The binder covered a patch of bacterial acylphosphatase made of one helix, the loops around it and a little of a neighbouring strand. This surface mixed hydrophobic side chains with charged ones and exposed backbone.

Target sequence: MKKTMHCFVSGRVQGVCFRMETCEQAQLFGLTGWVRNLPDGRVEVMASGEETQLKQLRDWLKQGPDLARVLNVEYEELEHQEFDGFTIR

Starting sequence of the 87-residue minibinder: DKRYEKYRKELLKILDDFEETGNYEKLRENFRKYIERVAKEEGVPVTEEFYDDFLDDDGIPILAEARQRGKKLFDKFFDKLFKKLMK

Computed backbone of the complex, before any changes:
């Protein structure tokens, strides 16, 4: 069943290619949405697709790129929303 | 060889010079000059958003830490940088 999730990633997560790798993982999982860096130092992700693949992305976000240090991933599940591909904002 | 190896060796020289001197200001300056030069050669625009994936809050490139960790990790991050600098 398709859903949308809205995530906030905290830690050493900017300047470590987090957006680029998130986009690569989301595309590999067949998810749509976007990722961006927030002014407060967090990474924000909006992802839509099958619940199984959304969980795969959430699990990946807990680790991030090899040089990231993820302290927390907050998320909220939303009703399905349509996006054109997965992009970096 | 290829542009990939040319640009890779040039960045390694910058990072190796940093490891010898410990000069953070030179590292910041040389990395930005390197990016600007390669982007001009390849016809790719570079804005401050480009640097948001590669520089920490102090302006230090992640490639420097990756280099210290080893060639495999350096190559992984350099591949991402190289792709961003190509059309």
């Amino acid at each position: 069943m398709k859903k949308t999730m809205h995530c906030f990633v905290s830690g050493r997560v900017q300047g470590v290619c987090f957006r680029m790798e998130t986009c690569e993982q989301a595309q590999l999982f067949g998810l749509t949405g976007w990722v961006r860096n927030l002014p407060d130092g967090r990474v924000e992700v909006m992802a839509s697709g099958e619940e199984t693949q959304l969980k795969q992305l959430r699990d990946w976000l807990k680790q991030g790129p090899d040089l990231a240090r993820v302290l927390n991933v907050e998320y909220e599940e939303l009703e399905h929303q349509e996006f054109d591909g997965f992009t970096i904002r | 060889d290829k542009r990939y190896e040319k640009y890779r060796k040039e960045l390694l020289k910058i990072l190796d010079d940093f490891e010898e001197t410990g000069n953070y200001e030179k590292l910041r300056e040389n990395f930005r000059k390197y990016i600007e030069r390669v982007a001009k050669e390849e016809g790719v625009p570079v804005t401050e958003e480009f640097y948001d994936d590669f520089l920490d809050d102090d302006g230090i490139p992640i490639l420097a830490e990756a280099r210290q960790r080893g060639k495999k990790l350096f190559d992984k991050f350099f591949d991402k940088l190289f792709k961003k600098l190509m059309k």

The target's helix supplied Arg19, Met20, Glu21 and Glu24, one loop ran from Arg12 to Cys17, and another carried Asp66 and Leu67. The binder faced them with its third, fourth and fifth helices. Each round compared one swap in the binder with the working design, the best version so far. All structures and binding effects described here were computed, and it would take experiments to confirm them.

## Round 1: glutamate 65 to glycine

Glu65, on the binder's fourth helix, formed a salt bridge with the target's Arg12 and rested against its Leu67. Introducing glycine gave a steep decline in predicted binding, and no reliable bound structure emerged. Losing the side chain probably cost both contacts, and glycine also tends to loosen helices.

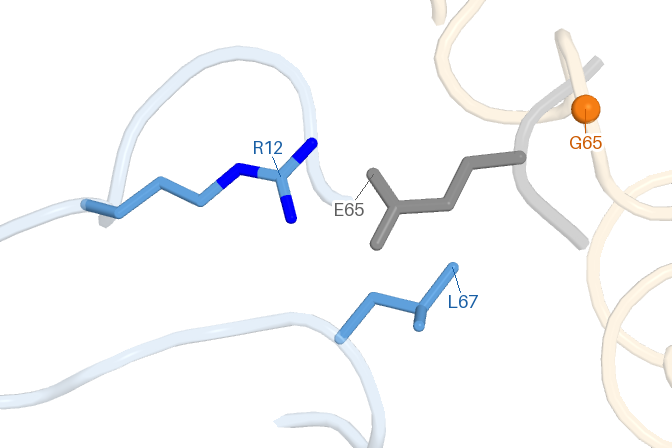
Glutamate 65 to glycine, overlaid on the earlier pose, with the old side chain in gray, the new residue in orange and target Arg12 and Leu67 in blue. The close-ups each come from a single predicted structure, whose polar contacts are dashed; the text counts only contacts that most of the models share.

## Round 2: phenylalanine 54 to tyrosine

Phe54, on the binder's third helix, lay against target Cys17 and Met20. Under the swap to tyrosine, the modelled interface became much weaker, and the binder's placement was uncertain. Tyrosine adds only a hydroxyl, which may have found neither room nor a hydrogen-bond partner among these sulfur-containing side chains.

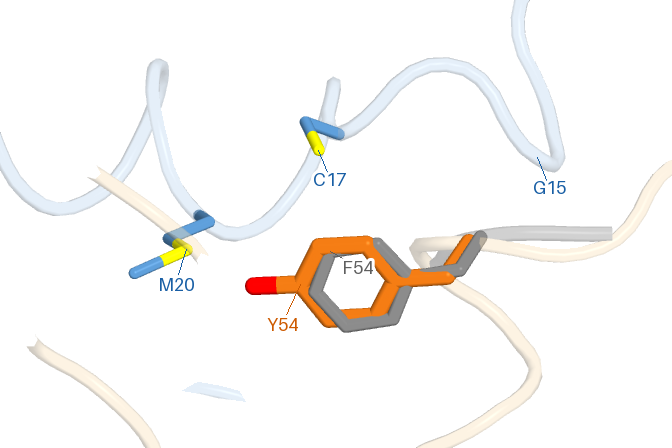
Phenylalanine 54 to tyrosine, beside target Gly15, Cys17 and Met20.

## Round 3: lysine 80 to threonine

From the binder's fifth helix, Lys80 touched target Cys17, Met20 and Glu21 and paired its charge with Glu24. With threonine there, the predicted association seemed to deteriorate, leaving no trustworthy picture of the contacts. Lysine offers a long hydrocarbon stem and a charged tip, and a short, neutral residue probably replaced neither.

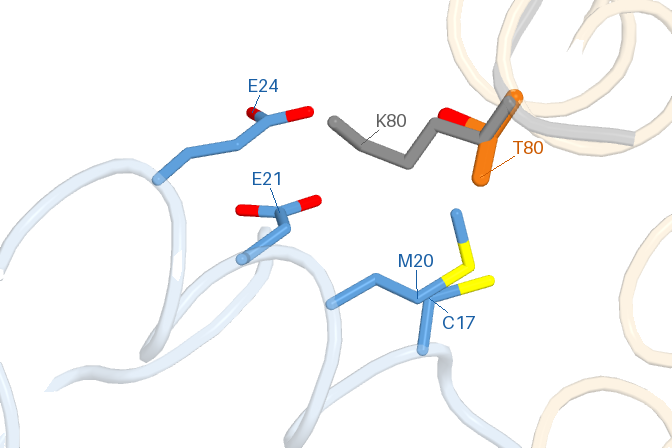
Lysine 80 to threonine, with target Cys17, Met20, Glu21 and Glu24.

## Round 4: isoleucine 62 to tyrosine

Ile62, on the binder's fourth helix, nestled against target Val16 and Leu67. When tyrosine took its place, predicted affinity fell sharply. The complex could not be modelled with confidence, but a large ring with a polar end was plausibly a poor match for these compact aliphatic neighbours.

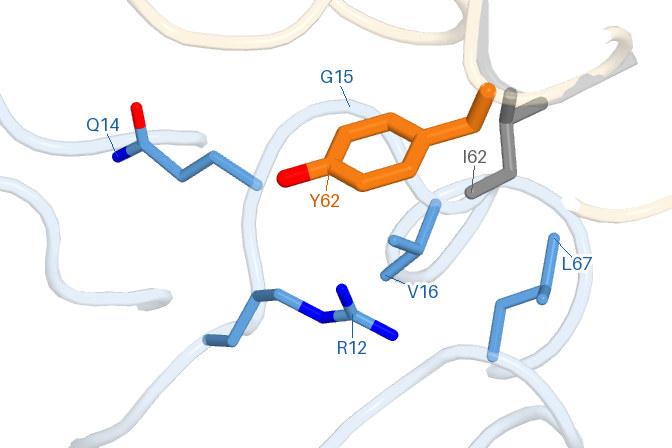
Isoleucine 62 to tyrosine, among target Arg12, Gln14, Gly15, Val16 and Leu67.

## Round 5: aspartate 53 to asparagine

The binder's Asp53 hydrogen-bonded backbone to backbone with target Val16 and Cys17, formed a salt bridge with Arg19 and touched Met20. As long as asparagine was included, the binder was predicted to underperform the working design by a wide margin, with no dependable pose. The two residues are nearly the same size, which suggested that the carboxylate itself mattered.

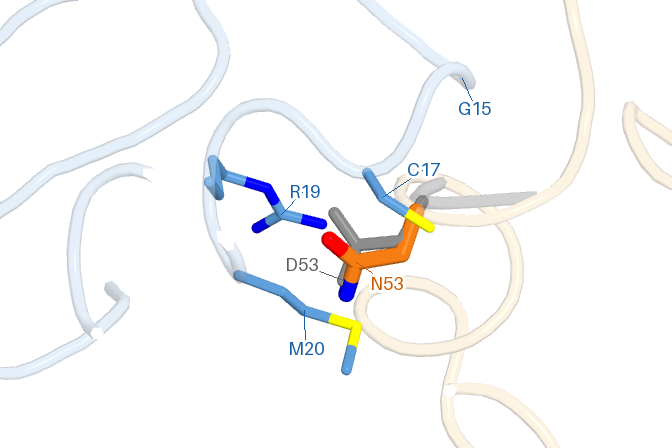
Aspartate 53 to asparagine, near target Gly15, Cys17, Arg19 and Met20.

## Round 6: glutamate 65 to leucine

This swap replaced the binder's Glu65, the partner of target Arg12 and Leu67, with leucine. It brought a large decline in computed binding and an unresolved interface. Leucine suits helices and can offer hydrophobic contact, so the shortcoming it shared with glycine was probably the missing negative charge.

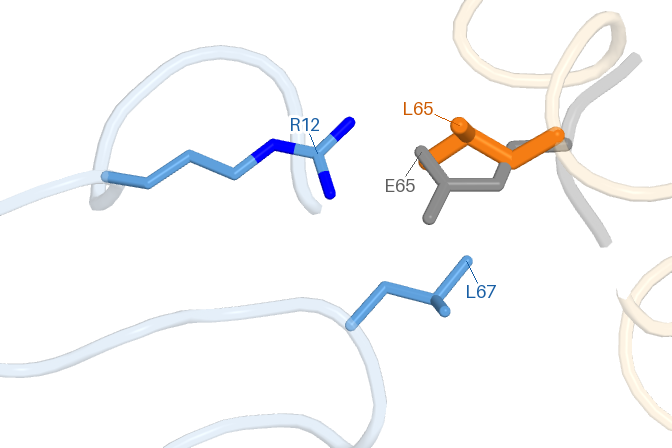
Glutamate 65 to leucine, overlaid on the earlier pose beside target Arg12 and Leu67.

## Round 7: glutamate 49 to arginine

Glu49, on the binder's third helix, made a salt bridge with target Arg19. Under the swap to arginine, the predicted interface became weaker. Its new geometry was uncertain, but the reversal probably set two positive side chains against each other.

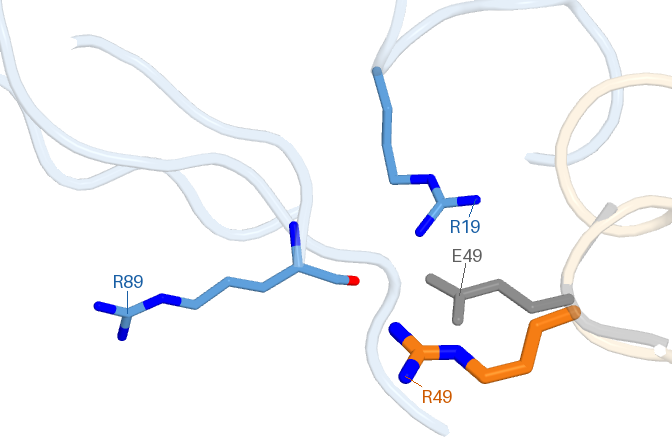
Glutamate 49 to arginine, with target Arg19 and Arg89.

## Round 8: lysine 80 to isoleucine

The binder's Lys80 stretched along target Cys17, Met20 and Glu21 to reach Glu24. With isoleucine, the modelled association seemed to deteriorate greatly, and no convincing complex formed. Like threonine, isoleucine is uncharged and branches near the backbone, so hydrophobic bulk apparently could not stand in for reach and charge.

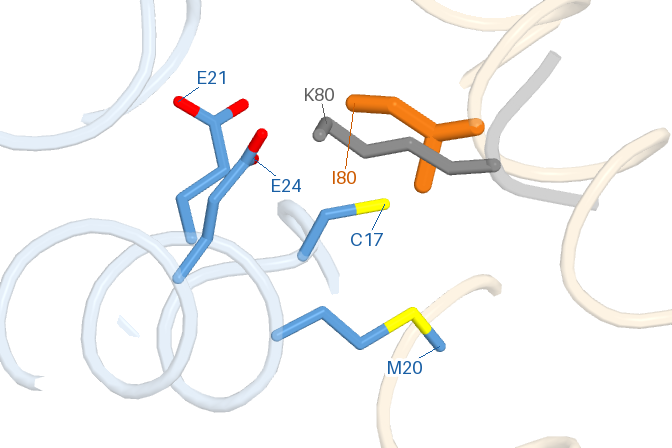
Lysine 80 to isoleucine, beside target Cys17, Met20, Glu21 and Glu24.

## Round 9: phenylalanine 77 to tyrosine

Phe77, on the binder's fifth helix, pressed against target Cys17 and Leu67. When tyrosine was put there, predicted affinity roughly held, and the starting sequence remained the working design.

The ring kept its contacts and added hydrogen bonds to target Glu21 and the backbone of Asp66, while binder Lys76 gained a salt bridge with Glu21. Polar groups must give up water to make such bonds, which may explain the lack of a net gain.

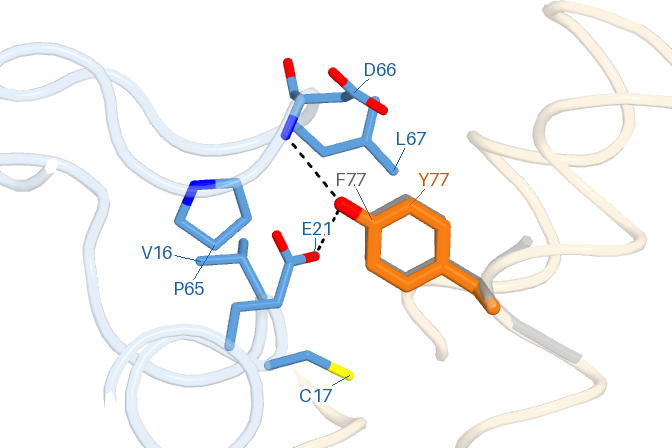
Phenylalanine 77 to tyrosine, among target Val16, Cys17, Glu21, Pro65, Asp66 and Leu67.

## Round 10: aspartate 52 to glutamate

The backbone of Asp52, on the binder's third helix, hydrogen-bonded to that of target Gly15. Introducing glutamate gave an improvement in predicted binding, and the swap entered the working design.

The backbone bond was unchanged, so the contacts did not explain the gain. The longer side chain may have carried its charge more comfortably toward target Arg19.

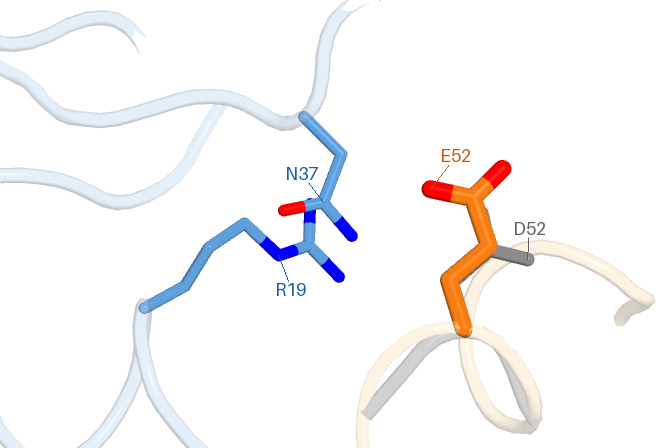
Aspartate 52 to glutamate, near target Arg19 and Asn37.

## Round 11: isoleucine 62 to alanine

Alanine shortened the binder's Ile62, which sat against target Val16 and Leu67. Under this swap, the computed interface became far weaker and its arrangement doubtful. A methyl group probably left a gap. Taken with the tyrosine result, this suggested a site sensitive to both size and shape.

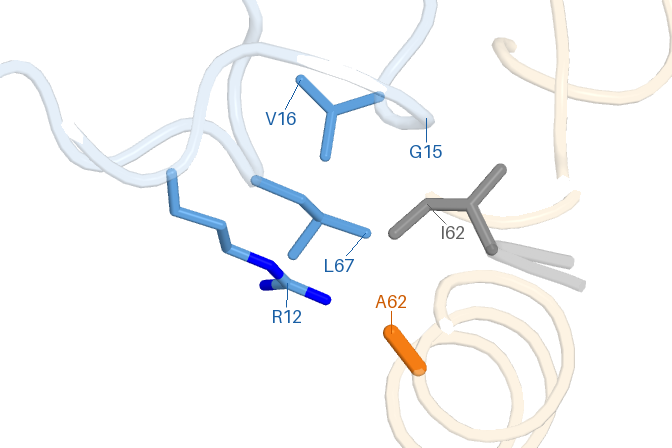
Isoleucine 62 to alanine, overlaid on the earlier pose with target Arg12, Gly15, Val16 and Leu67.

## Round 12: glutamate 65 to leucine

Leucine again replaced the binder's Glu65 beside target Arg12 and Leu67, now in a design carrying Glu52. With this swap, the predicted association seemed to deteriorate severely, and the binder had no well-defined position. The change at 52 apparently had not made the salt bridge to Arg12 dispensable.

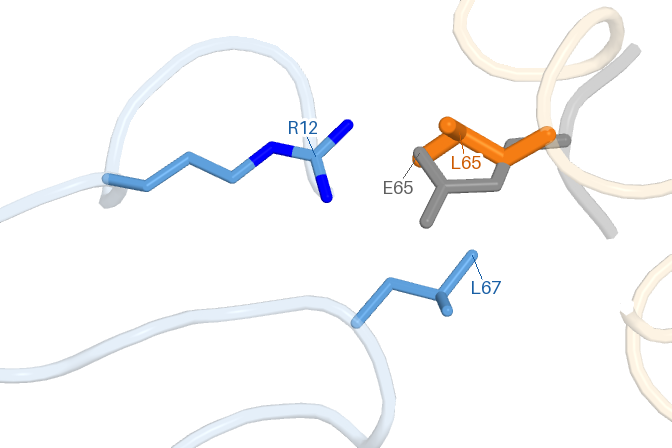
Glutamate 65 to leucine, superimposed on the earlier pose near target Arg12 and Leu67.

## Round 13: leucine 73 to tyrosine

Leu73, on the binder's fifth helix, leaned on target Asp66 and Leu67. When tyrosine went in, predicted affinity fell a long way. No reliable contacts could be assigned, though the longer, rigid ring may have crowded this target loop.

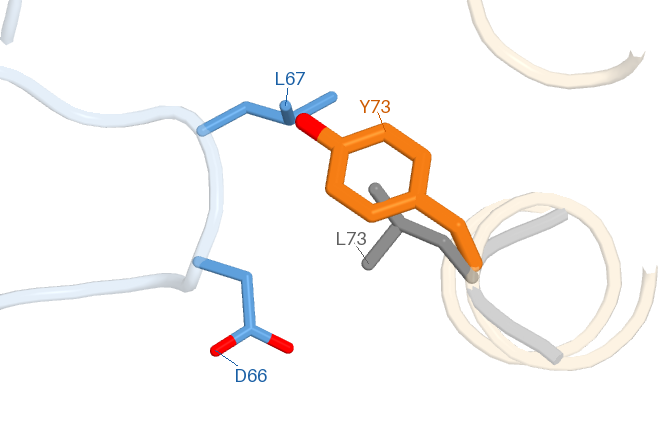
Leucine 73 to tyrosine, overlaid on the earlier pose beside target Asp66 and Leu67.

## Round 14: glutamate 52 to lysine

The binder's Glu52 met target Gly15 backbone to backbone. As long as lysine stood there instead, the binder was expected to underperform the working design.

The Gly15 bond survived, but binder Glu49 lost a hydrogen bond from its backbone to target Arg19, and binder Lys84 no longer lay close to that arginine. A positive charge at 52 may have pushed Arg19 aside, whereas either acid could attract it.

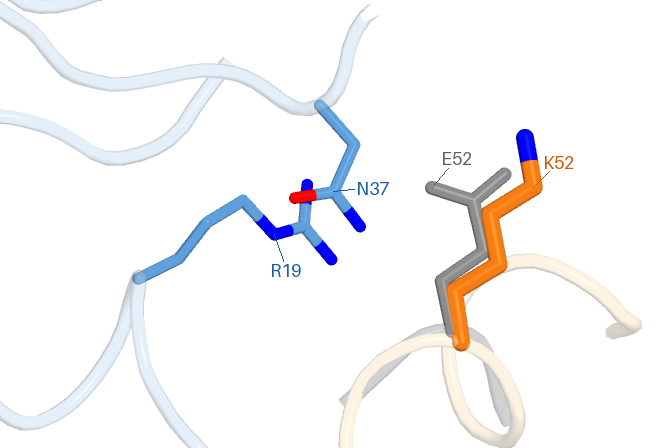
Glutamate 52 to lysine, with target Arg19 and Asn37.

## Round 15: glutamate 49 to asparagine

The binder's Glu49 held target Arg19 through a salt bridge and a hydrogen bond from its own backbone. Introducing asparagine improved computed binding, and Asn49 joined Glu52 in the working design.

Asn49 kept the backbone bond and made side-chain hydrogen bonds to target Arg19 and the backbone of Arg89. The backbone of binder Glu52 now bonded to target Asn37. Binder Asp53 traded contact with target Met20 for Cys17 and gained a bond to the backbone of Arg19, while binder Lys84 was no longer near that arginine's like charge. The shorter, neutral residue probably let this region settle into a better fit, outweighing the lost salt bridge.

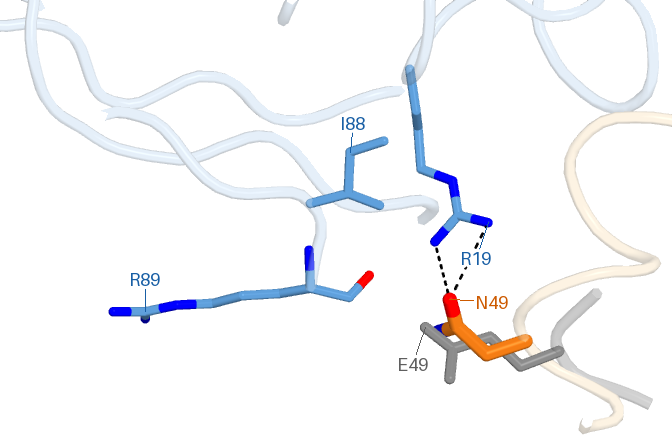
Glutamate 49 to asparagine, beside target Arg19, Ile88 and Arg89.

## Round 16: phenylalanine 77 to serine

The ring of the binder's Phe77 covered target Cys17 and Leu67. Under the swap to serine, the predicted interface became much weaker, without a credible bound arrangement. Since tyrosine had been tolerated, the likely cause was the loss of the ring's broad packing surface.

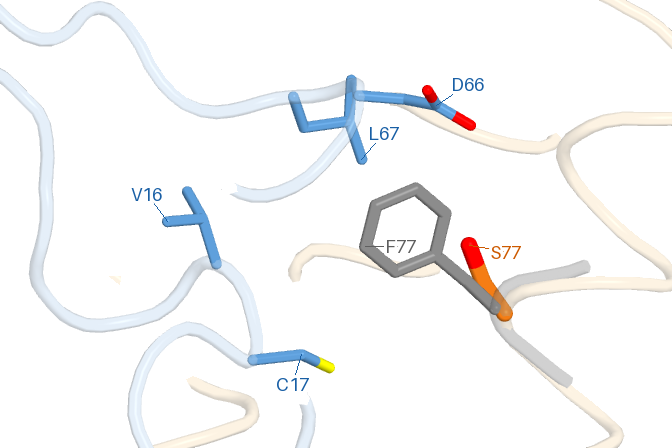
Phenylalanine 77 to serine, with target Val16, Cys17, Asp66 and Leu67.

## Round 17: leucine 73 to tyrosine

The binder's Leu73 still touched target Asp66 and Leu67 when tyrosine was tried again, this time alongside Asn49. With the swap, the modelled association once more seemed to deteriorate sharply, and the pose was uncertain. A change on the third helix had presumably made no extra room here.

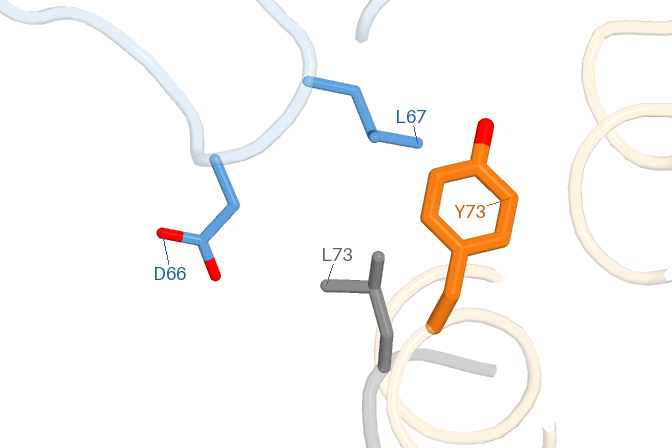
Leucine 73 to tyrosine, superimposed on the earlier pose near target Asp66 and Leu67.

## Round 18: lysine 84 to proline

Lys84, near the end of the binder's fifth helix, rested on target Met20. When proline was put there, predicted affinity rose, and the swap was kept.

Pro84 still touched Met20. Binder Asp53 gained a hydrogen bond to that methionine's backbone, while binder Lys83 lost a salt bridge with target Glu24. Proline usually disrupts helices but may have cost little so near the chain's end. A small shift in fit could account for the gain, though the contacts did not settle the cause.

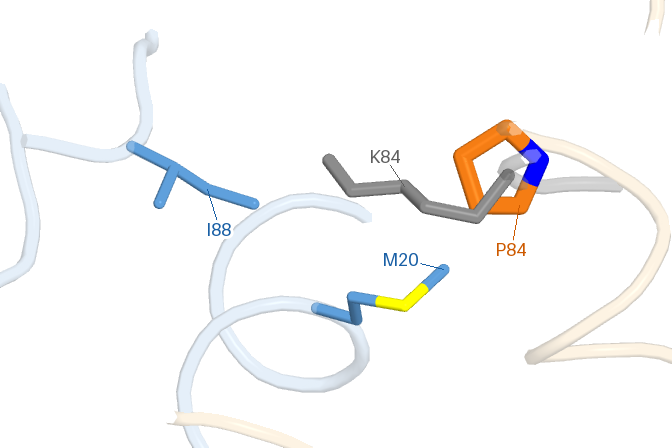
Lysine 84 to proline, beside target Met20 and Ile88.

## What the predictions favored

The best design overall combined glutamate 49 to asparagine, aspartate 52 to glutamate and lysine 84 to proline. It ranked far above the start in predicted binding, and its interface was modelled with confidence.

Final sequence: DKRYEKYRKELLKILDDFEETGNYEKLRENFRKYIERVAKEEGVPVTENFYEDFLDDDGIPILAEARQRGKKLFDKFFDKLFKPLMK

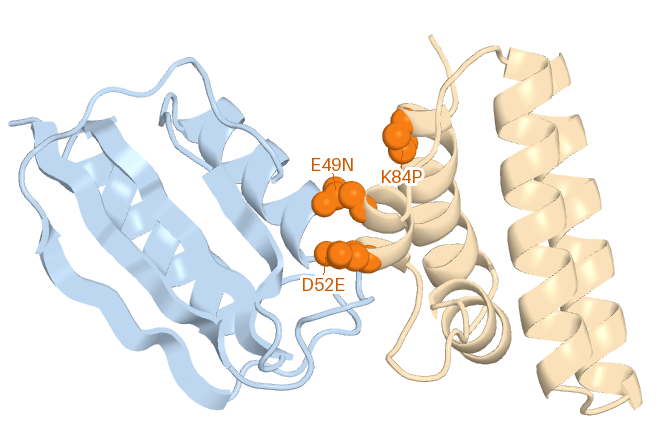
The final complex, with the target in pale blue, the binder in pale orange and the changed side chains Asn49, Glu52 and Pro84 as orange spheres.

Over the target's Val16, Cys17, Met20 and Leu67, the predictions favored closely fitted hydrophobic side chains on the binder: phenylalanine at 54, isoleucine at 62, leucine at 73 and an aromatic ring at 77. Around them, they favored complementary charges, with binder Glu65 facing target Arg12 and the long Lys80 reaching target Glu21 and Glu24.

Near target Arg19, the preferred binder had a neutral hydrogen-bonding asparagine at 49, glutamate at 52 and aspartate at 53. In the final model, both acids formed salt bridges with that arginine while their backbones bonded to the target loop from Gly15 to Cys17. At binder position 84, proline was preferred to lysine against target Met20.

The predictions argued against positive charge at binder positions 49 and 52, and against removing the charge at 53, 65 or 80. They also disfavored small residues at 62 or 77, and tyrosine at 54, 62 or 73.